# Shaping a nanobody against a bacterial DUF1871 family protein

Target, a DUF1871 family protein (possibly one domain of it): MSEHLDRAKALQKAIQKILIDEWDPIGVGDIPEAEDEYDSYVPEIYKMLISRKPKHELFEYLWWLETEHMGLTGDRQRTEIFAERLCNLAE

Starting nanobody: QLQLVESGGGLVQAGGSLRLSCTASGSVNAQGWFRQGPGKEREFVAYIIIFPGRTYYADSVKGRFTISRDNAKNTLYLQMNSLKSEDTAVYYCAAIGPSNPREWVWGKGTRVTVSS

A model of the two together, with the target as the first chain:
Amino acid sequence: MSEHLDRAKALQKAIQKILIDEWDPIGVGDIPEAEDEYDSYVPEIYKMLISRKPKHELFEYLWWLETEHMGLTGDRQRTEIFAERLCNLAE
Amino acid sequence: QLQLVESGGGLVQAGGSLRLSCTASGSVNAQGWFRQGPGKEREFVAYIIIFPGRTYYADSVKGRFTISRDNAKNTLYLQMNSLKSEDTAVYYCAAIGPSNPREWVWGKGTRVTVSS
């Protein structure tokens, strides 16, 4: 149904906005040419949310992106905040 | 604690070339160049994300400017070719470090003047 498709698009857009506007671990949110920098992470996060994965699995994915993929030192408390924020989108 | 030192600015004739350098005192995750022309707001020029090395350019400099890094020297470069009078500005190096990724650190700037 078109309602189901609209809800899916809204959730994916909400994820995208949190990643670029709030999470933004490498600080590119104010660079218009880089606004799609985190778009490749949206599909996996979306799948986790619609599958009702526990917050811990979202945390591990974000932590891996920040530390292994991006090479950041990391801040576990901050990553936990965004794992919870993303999980709350599906409620 | 992260400090950025720019160099390479100067006076250059229109159509000429200039290379700017910016050495960082510690690890960076992303680094770039911004500029502020006379009576204008600071504007984005070019940016590089160290992992995976993705680069971004303002439309006004695409094809003329090239951003690059020497990771061993922790130094960012901006090669500026085909310079125009509208490129006249103070050029600022900016960076984001791994421990404080949402806080931009700025250099003092280096002046580029393009004479016609």
């Amino acid at each position: 149904m078109s309602e189901h498709l609209d809800r899916a698009k809204a959730l994916q857009k909400a994820i995208q906005k949190i990643l670029i506007d709030e999470w933004d671990p490498i600080g590119v949110g104010d660079i218009p040419e880089a606004e799609d920098e985190y778009d490749s992470y949206v599909p996996e996060i979306y799948k986790m949310l619609i599958s009702r994965k526990p917050k811990h699995e979202l945390f591990e994915y974000l932590w891996w992106l920040e530390t292994e993929h991006m090479g950041l030192t990391g801040d576990r408390q901050r990553t936990e905040i965004f794992a919870e924020r993303l999980c709350n989108l599906a409620e | 604690q992260l400090q950025l030192v720019e160099s390479g600015g100067g006076l250059v004739q229109a159509g000429g070339s200039l290379r700017l350098s910016c050495t960082a005192s510690g690890s960076v995750n992303a680094q770039g160049w911004f500029r502020q022309g006379p009576g204008k707001e600071r504007e984005f020029v070019a940016y590089i994300i160290i992992f995976p090395g993705r680069t971004y350019y303002a439309d006004s400099v695409k094809g003329r400017f090239t951003i690059s890094r020497d990771n061993a020297k922790n130094t960012l470069y901006l090669q500026m070719n085909s310079l125009k009078s509208e490129d006249t500005a103070v050029y600022y190096c900016a960076a984001i470090g791994p421990s404080n990724p949402r806080e931009w650190v700025w250099g003092k700037g280096t002046r580029v003047t393009v004479s016609s």

The site has two main parts. One runs from target D24 to Y41 and mixes nonpolar residues (P25, I26, V28, I31) with acidic ones (D30, E33, D36, E37). The other spans target H69 to T73, where a helix gives way to a loop, and includes target R78.

All structures and outcomes here are computed, and none has been checked by experiment. Numbering is sequential along each chain and follows no antibody scheme. Residues belong to the binder unless marked as the target's, and CDR1 to CDR3 are its binding loops. Each trial edits the baseline, the best design so far, and is compared with it.

## CDR2 and CDR3

Problem 1. What happens with R54S in CDR2 and G97S in CDR3?

Solution. The design ranks lower, and the baseline stays. R54 forms a salt bridge with target E37, while G97 has no steady contact. The variant cannot be placed reliably on the target, so loss of the charge pair, or of glycine's flexibility, is only a possible cause.

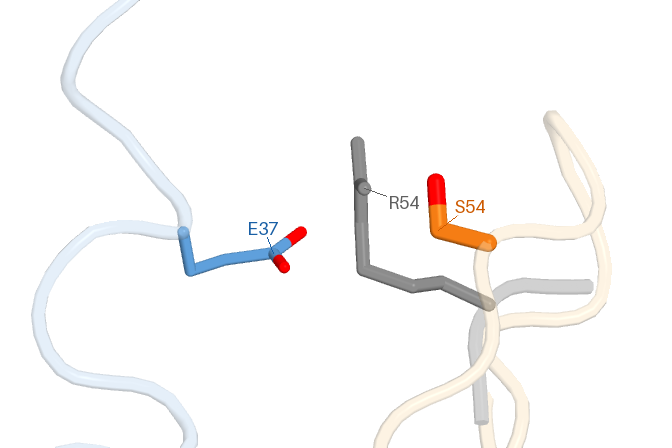
R54S beside target E37, with the old side chain gray, the new one orange and the target's residues blue. Throughout, dashed lines are the polar contacts of just the one model drawn; only those that persist from model to model count as bonds in the text.

Problem 2. How does R54N fare with P98L?

Solution. It is a poorer predicted binder and is set aside. The edits remove the charge that pairs with target E37 and the rigid proline lying against target L72. With no trustworthy model of the new complex, neither edit can be singled out.

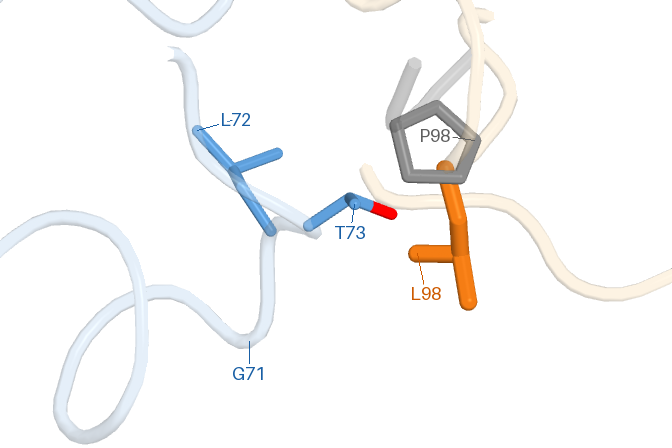
P98L beside target G71, L72 and T73.

Problem 3. What do P101Y and R102Q do in CDR3?

Solution. The ranking is about the same, and neither is kept. P101 rests on target P25, and R102 sits near the like charge of target R78. Glutamine should ease that repulsion, but the variant's position is too uncertain to show what either new residue does.

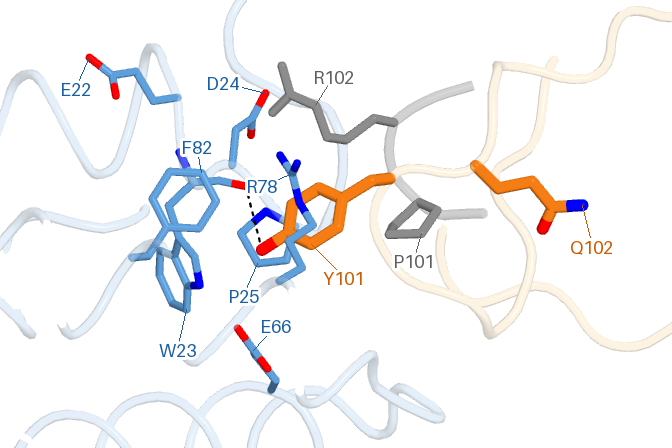
P101Y and R102Q with target residues including P25 and R78.

## The nonpolar contacts and their neighbours

Problem 4. What is the effect of I49W and F51W in CDR2?

Solution. Computed binding goes down, so both are dropped. I49 fits against target I26, V28 and E37, and F51 meets target M70. Two tryptophans may be too bulky here, although there is no dependable structure to confirm crowding.

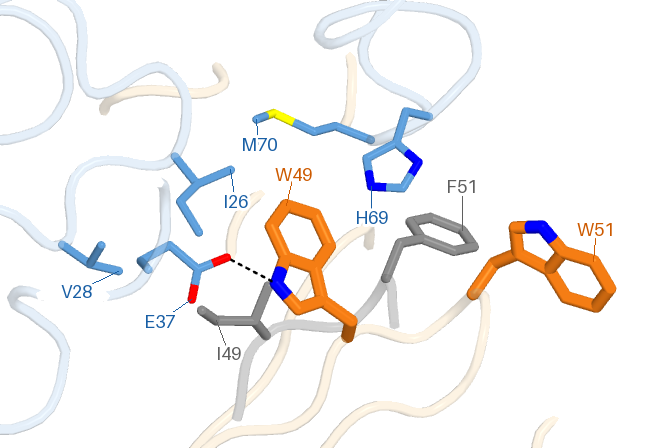
I49W and F51W with target I26, V28, E37, H69 and M70.

Problem 5. How does the design respond to N29L in CDR1 with P98Q?

Solution. The predicted effect is negative, and the baseline stands. Both original residues touch target L72. Leucine would seem a natural partner for it, while glutamine makes position 98 more polar and flexible, but the new contacts are unresolved and the cause stays open.

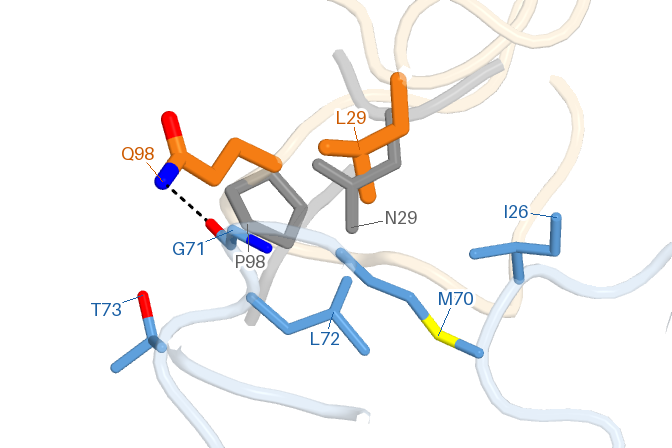
N29L and P98Q with target I26 and M70 through T73.

Problem 6. Where do I49L and R102Y leave the design?

Solution. It ranks worse and is discarded. Leucine moves the branch point of a side chain lying against target I26, V28 and E37, and tyrosine replaces the charge near target R78 with a large ring. No clear binding arrangement emerges to explain the drop.

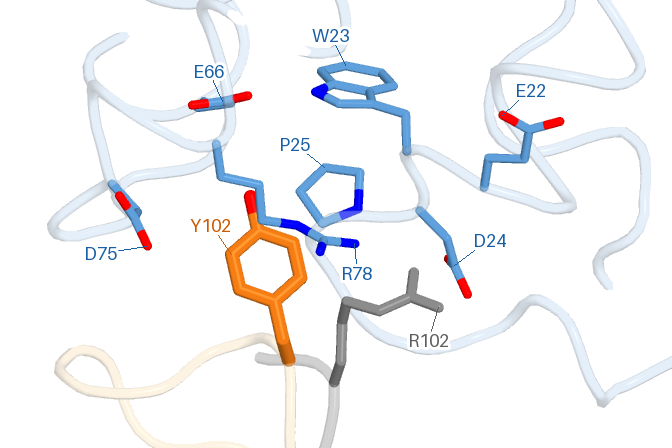
R102Y with target residues including E22, D75 and R78.

Problem 7. What if I49L comes with N29Q?

Solution. Computed binding is essentially unchanged, and the baseline stays. Q29 keeps target L72 and adds target G71, while L49 retains only target I26. Elsewhere, the P98 backbone gains hydrogen bonds to target T73 and P101 reaches target L72, but Y47 loses target I31 and F51 loses target M70. Gains and losses appear to cancel.

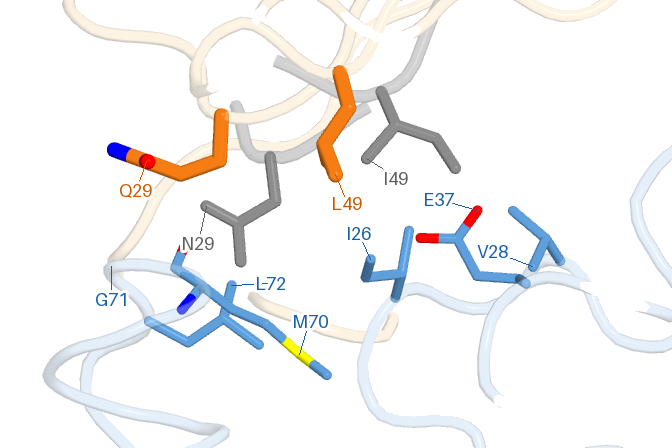
N29Q and I49L with target residues including I26, V28, G71 and L72.

Problem 8. What follows from Y47P and Y56Q, on either side of CDR2?

Solution. The variant ranks lower, so both tyrosines stay. Y47 covers target V28 and I31, while Y56 lies on target E33 and A34 and hydrogen-bonds to target E37. The new complex is poorly defined, but losing both rings plausibly costs packing, and proline may distort the strand.

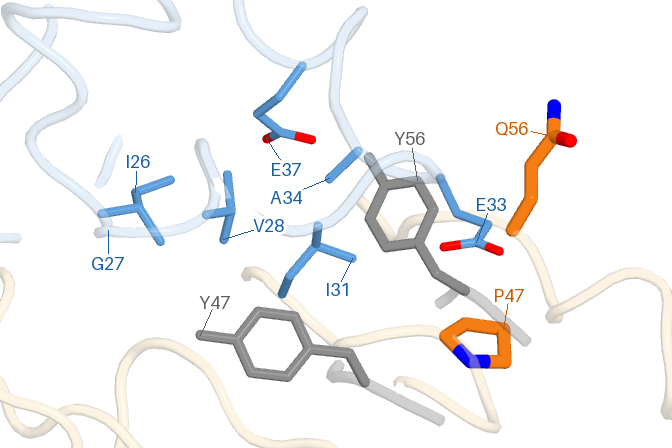
Y47P and Y56Q with target residues including V28, I31, E33, A34 and E37.

## Across the binding loops

Problem 9. How do I96T and R102N in CDR3 compare with the baseline?

Solution. They rank about level with it and are not adopted. Threonine, like isoleucine, only grazes target I26 and G27. N102 removes the like charge near target R78 and hydrogen-bonds to the backbone of target E22, while I49 loses target V28. The apparently better chemistry at 102 brings no net gain in this pairing.

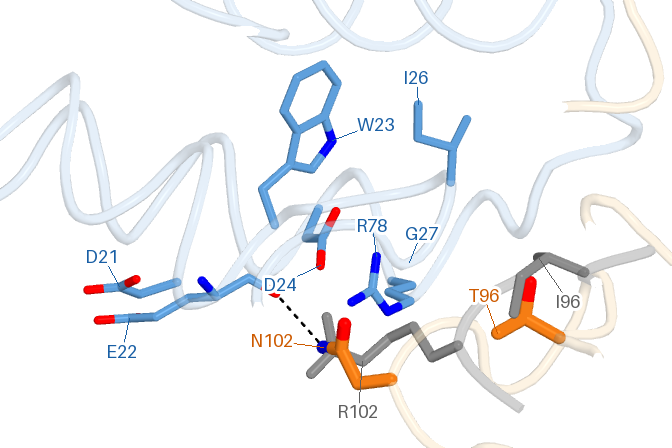
I96T and R102N with target residues including E22, I26, G27 and R78.

Problem 10. What do R54E and Y56F do together?

Solution. Computed binding falls, and the pair is dropped. R54 and Y56 both make polar contacts with target E37. Glutamate turns an opposite charge into a like one, and phenylalanine lacks the hydroxyl for a hydrogen bond. Repulsion is a reasonable inference, though the variant has no reliable placement.

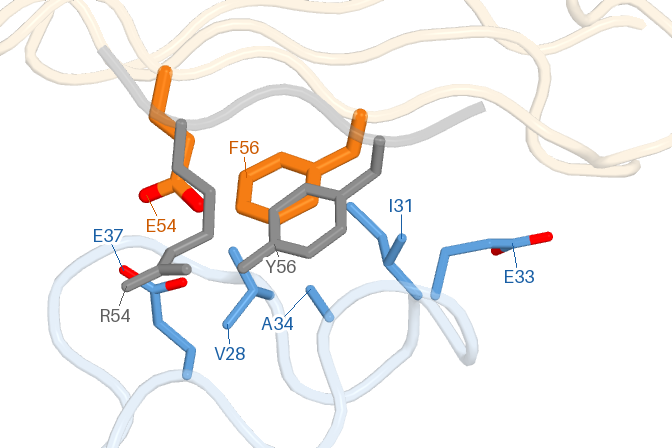
R54E and Y56F with target residues including E33, A34 and E37.

Problem 11. How do N29F and A30I fare in CDR1?

Solution. They make a poorer predicted binder and are not kept. N29 lies against target L72, and A30 just brushes target I26. Larger nonpolar side chains might not fit or might reshape the loop, and the model is too uncertain to say.

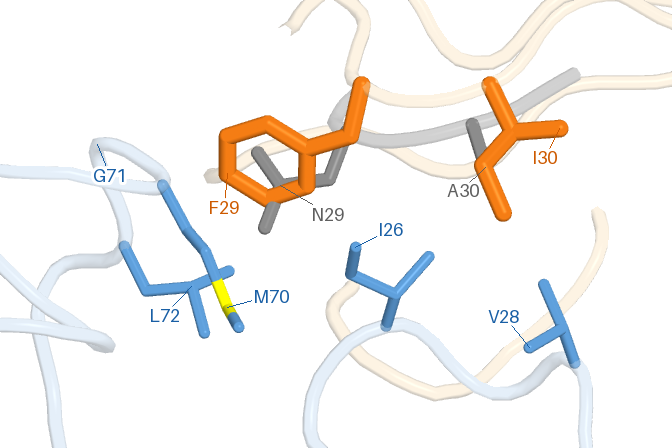
N29F and A30I with target I26, V28, M70, G71 and L72.

Problem 12. What is the result of P101M with R102E?

Solution. The design ranks worse, leaving the baseline in place. Glutamate could in principle attract target R78, but no convincing complex shows this. Replacing the proline that rests on target P25 may also loosen CDR3, and the two effects cannot be separated.

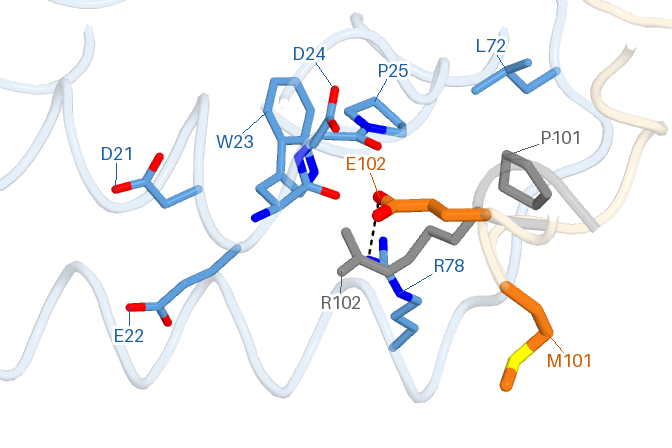
P101M and R102E with target residues including D24, P25 and R78.

Problem 13. What happens with P52N in CDR2 and I96K in CDR3?

Solution. The design ranks far higher and becomes the baseline. P52 has no steady contact, whereas N52 hydrogen-bonds to target E37. I96 only skims the surface, whereas K96 lies against target G27 and hydrogen-bonds to its backbone.

Other residues gain too: F51 reaches target I26, Y56 settles against target E37, and W104 hydrogen-bonds to target D30. Hydrogen-bond donors and a positive charge plausibly suit this acidic stretch, especially at positions that were contributing little. The edits come together, so neither takes the credit alone.

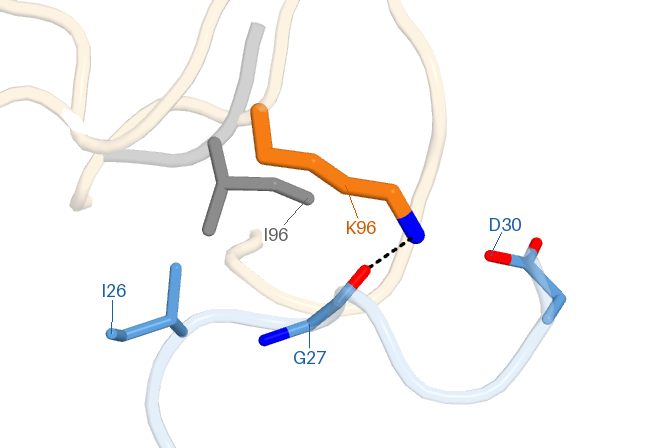
I96K beside target I26, G27 and D30.

Problem 14. How does R54N fare with P98R?

Solution. Computed binding goes up, and both edits join the baseline. Going into this trial, R54 pairs with target D36, and P98 has no steady contact. N54 hydrogen-bonds to target E37 instead. R98 lies along target L72 and hydrogen-bonds to target T73 and the backbone of target G71, which suits arginine's long stem and polar tip.

R54N is also part of the poorer design in trial 2, so its partner edit or the surrounding residues probably matter.

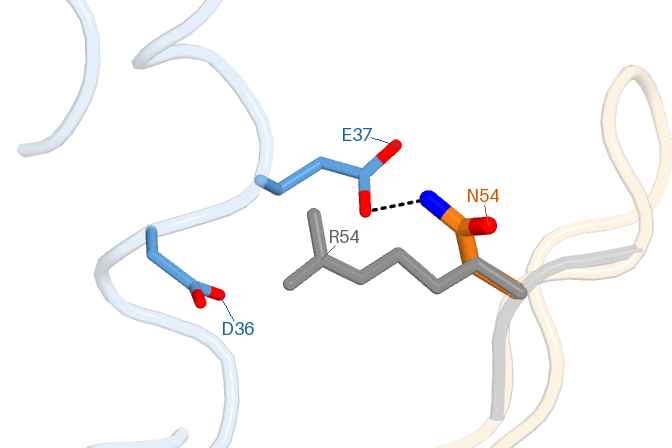
R54N beside target D36 and E37.

## The flanking aromatics and the rim

Problem 15. What is the effect of Y47S and R98A?

Solution. The predicted effect is about neutral, and the baseline stays. S47 loses the tyrosine's contact with target V28 and hardly reaches target I31. A98 gives up target G71, L72 and T73. The baseline's K96 salt bridge and W104 packing with target D30 also go.

In return, I49 touches target V28 and Y56 hydrogen-bonds to target D36. The contacts do not readily explain why so much loss costs so little, and they caution against crediting R98 alone for trial 14.

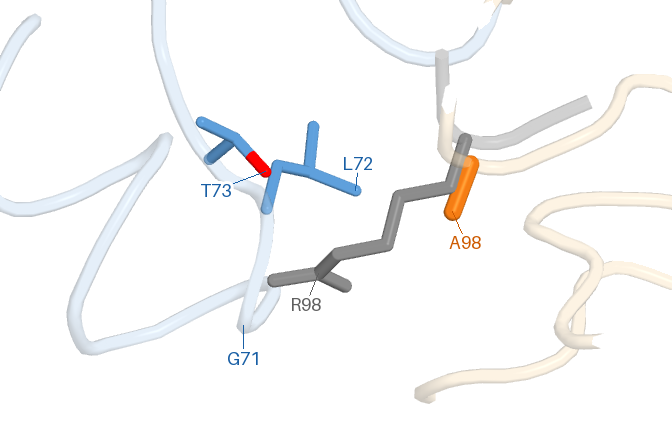
R98A beside target G71, L72 and T73.

Problem 16. Where do Y56P and R102E leave the design?

Solution. It ranks far lower and is discarded. Y56 covers target E33, A34 and E37 and hydrogen-bonds to the last, while P56 touches only target E33. R102 rests against target R78 despite their like charges, and E102 finds no steady partner.

Y47 gains target A34, but R98 slips off target L72, and target D30 loses its K96 salt bridge and W104 packing. Lost ring contacts and a strand strained by proline could explain the drop, though R102E may contribute.

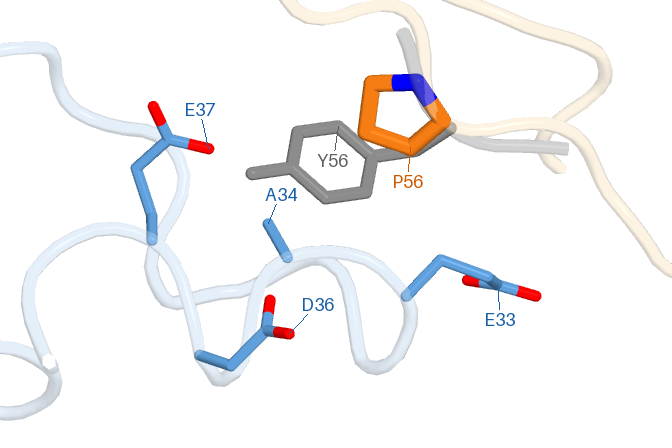
Y56P beside target E33, A34, D36 and E37.

Problem 17. What do Y56F and the CDR3 edit W104Y do together?

Solution. The ranking hardly moves, and neither is adopted. F56 keeps target E33 and A34 but loses target E37. Y104 still touches and hydrogen-bonds to target D30 but loses target I31, while I49 gains target V28. Beside the glutamine and proline variants, this suggests that the ring at 56 matters more than its hydroxyl, at least with N52 and N54 present.

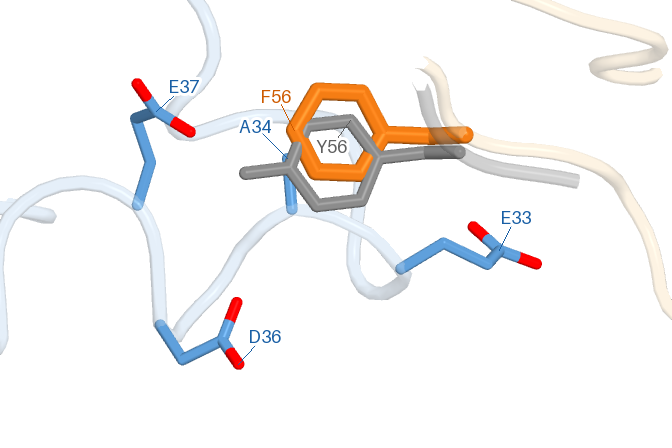
Y56F beside target E33, A34, D36 and E37.

Problem 18. How does the design respond to N29I with R102D?

Solution. The predicted effect is negative, and the baseline stands. Locally, both edits look attractive: I29 keeps target L72 and adds target I26, and D102 turns the like-charge contact with target R78 into a salt bridge. P101 also gains target P25.

However, the K96 salt bridge and W104 packing with target D30 disappear. That may outweigh the gains, but trial 15 tolerates the same losses, so the explanation is incomplete.

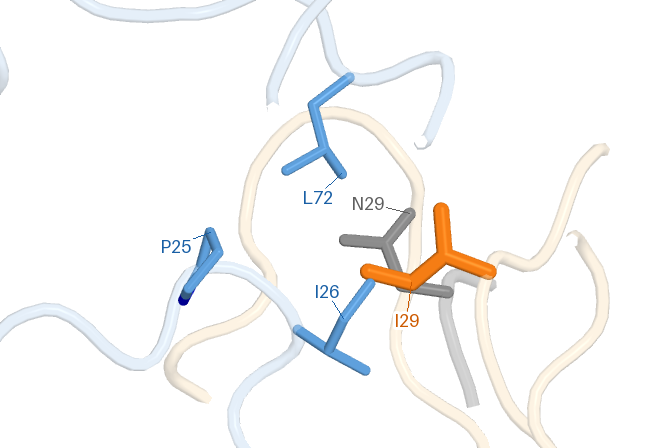
N29I beside target P25, I26 and L72.

## The whole interface

The best design comes from trial 14. It carries P52N, R54N, I96K and P98R, has a confidently modelled interface, and is a far better predicted binder than the start.

Final nanobody: QLQLVESGGGLVQAGGSLRLSCTASGSVNAQGWFRQGPGKEREFVAYIIIFNGNTYYADSVKGRFTISRDNAKNTLYLQMNSLKSEDTAVYYCAAKGRSNPREWVWGKGTRVTVSS

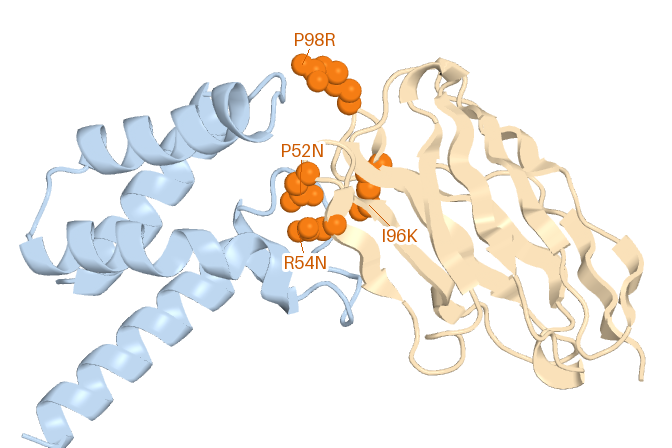
The final complex, with the target pale blue, the binder pale orange and the side chains that differ from the start as orange spheres.

The predictions favor hydrogen-bond donors facing the target's acidic stretch. N52, N54 and Y56 converge on target E37. K96 reaches the backbone of target G27 and pairs with target D30, which W104 also engages. R98 fits the target loop from G71 to T73, although alanine there is tolerated alongside Y47S.

Around these polar contacts, the favored design keeps nonpolar side chains: F44 and Y47 at target I31, I49 and F51 at target I26, and F51 also at target H69 and M70. Position 56 appears to want an aromatic ring, and position 104 accepts tryptophan or tyrosine, each a ring with a donor. At position 29, beside target L72, designs with asparagine or glutamine fare best.

The predictions disfavor designs with proline or glutamine at 56, paired tryptophans at 49 and 51, nonpolar replacements at 29, or an acid at 54 or 102, even when the acid at 102 pairs with target R78. Because every trial changes two residues, these preferences describe combinations more securely than single edits.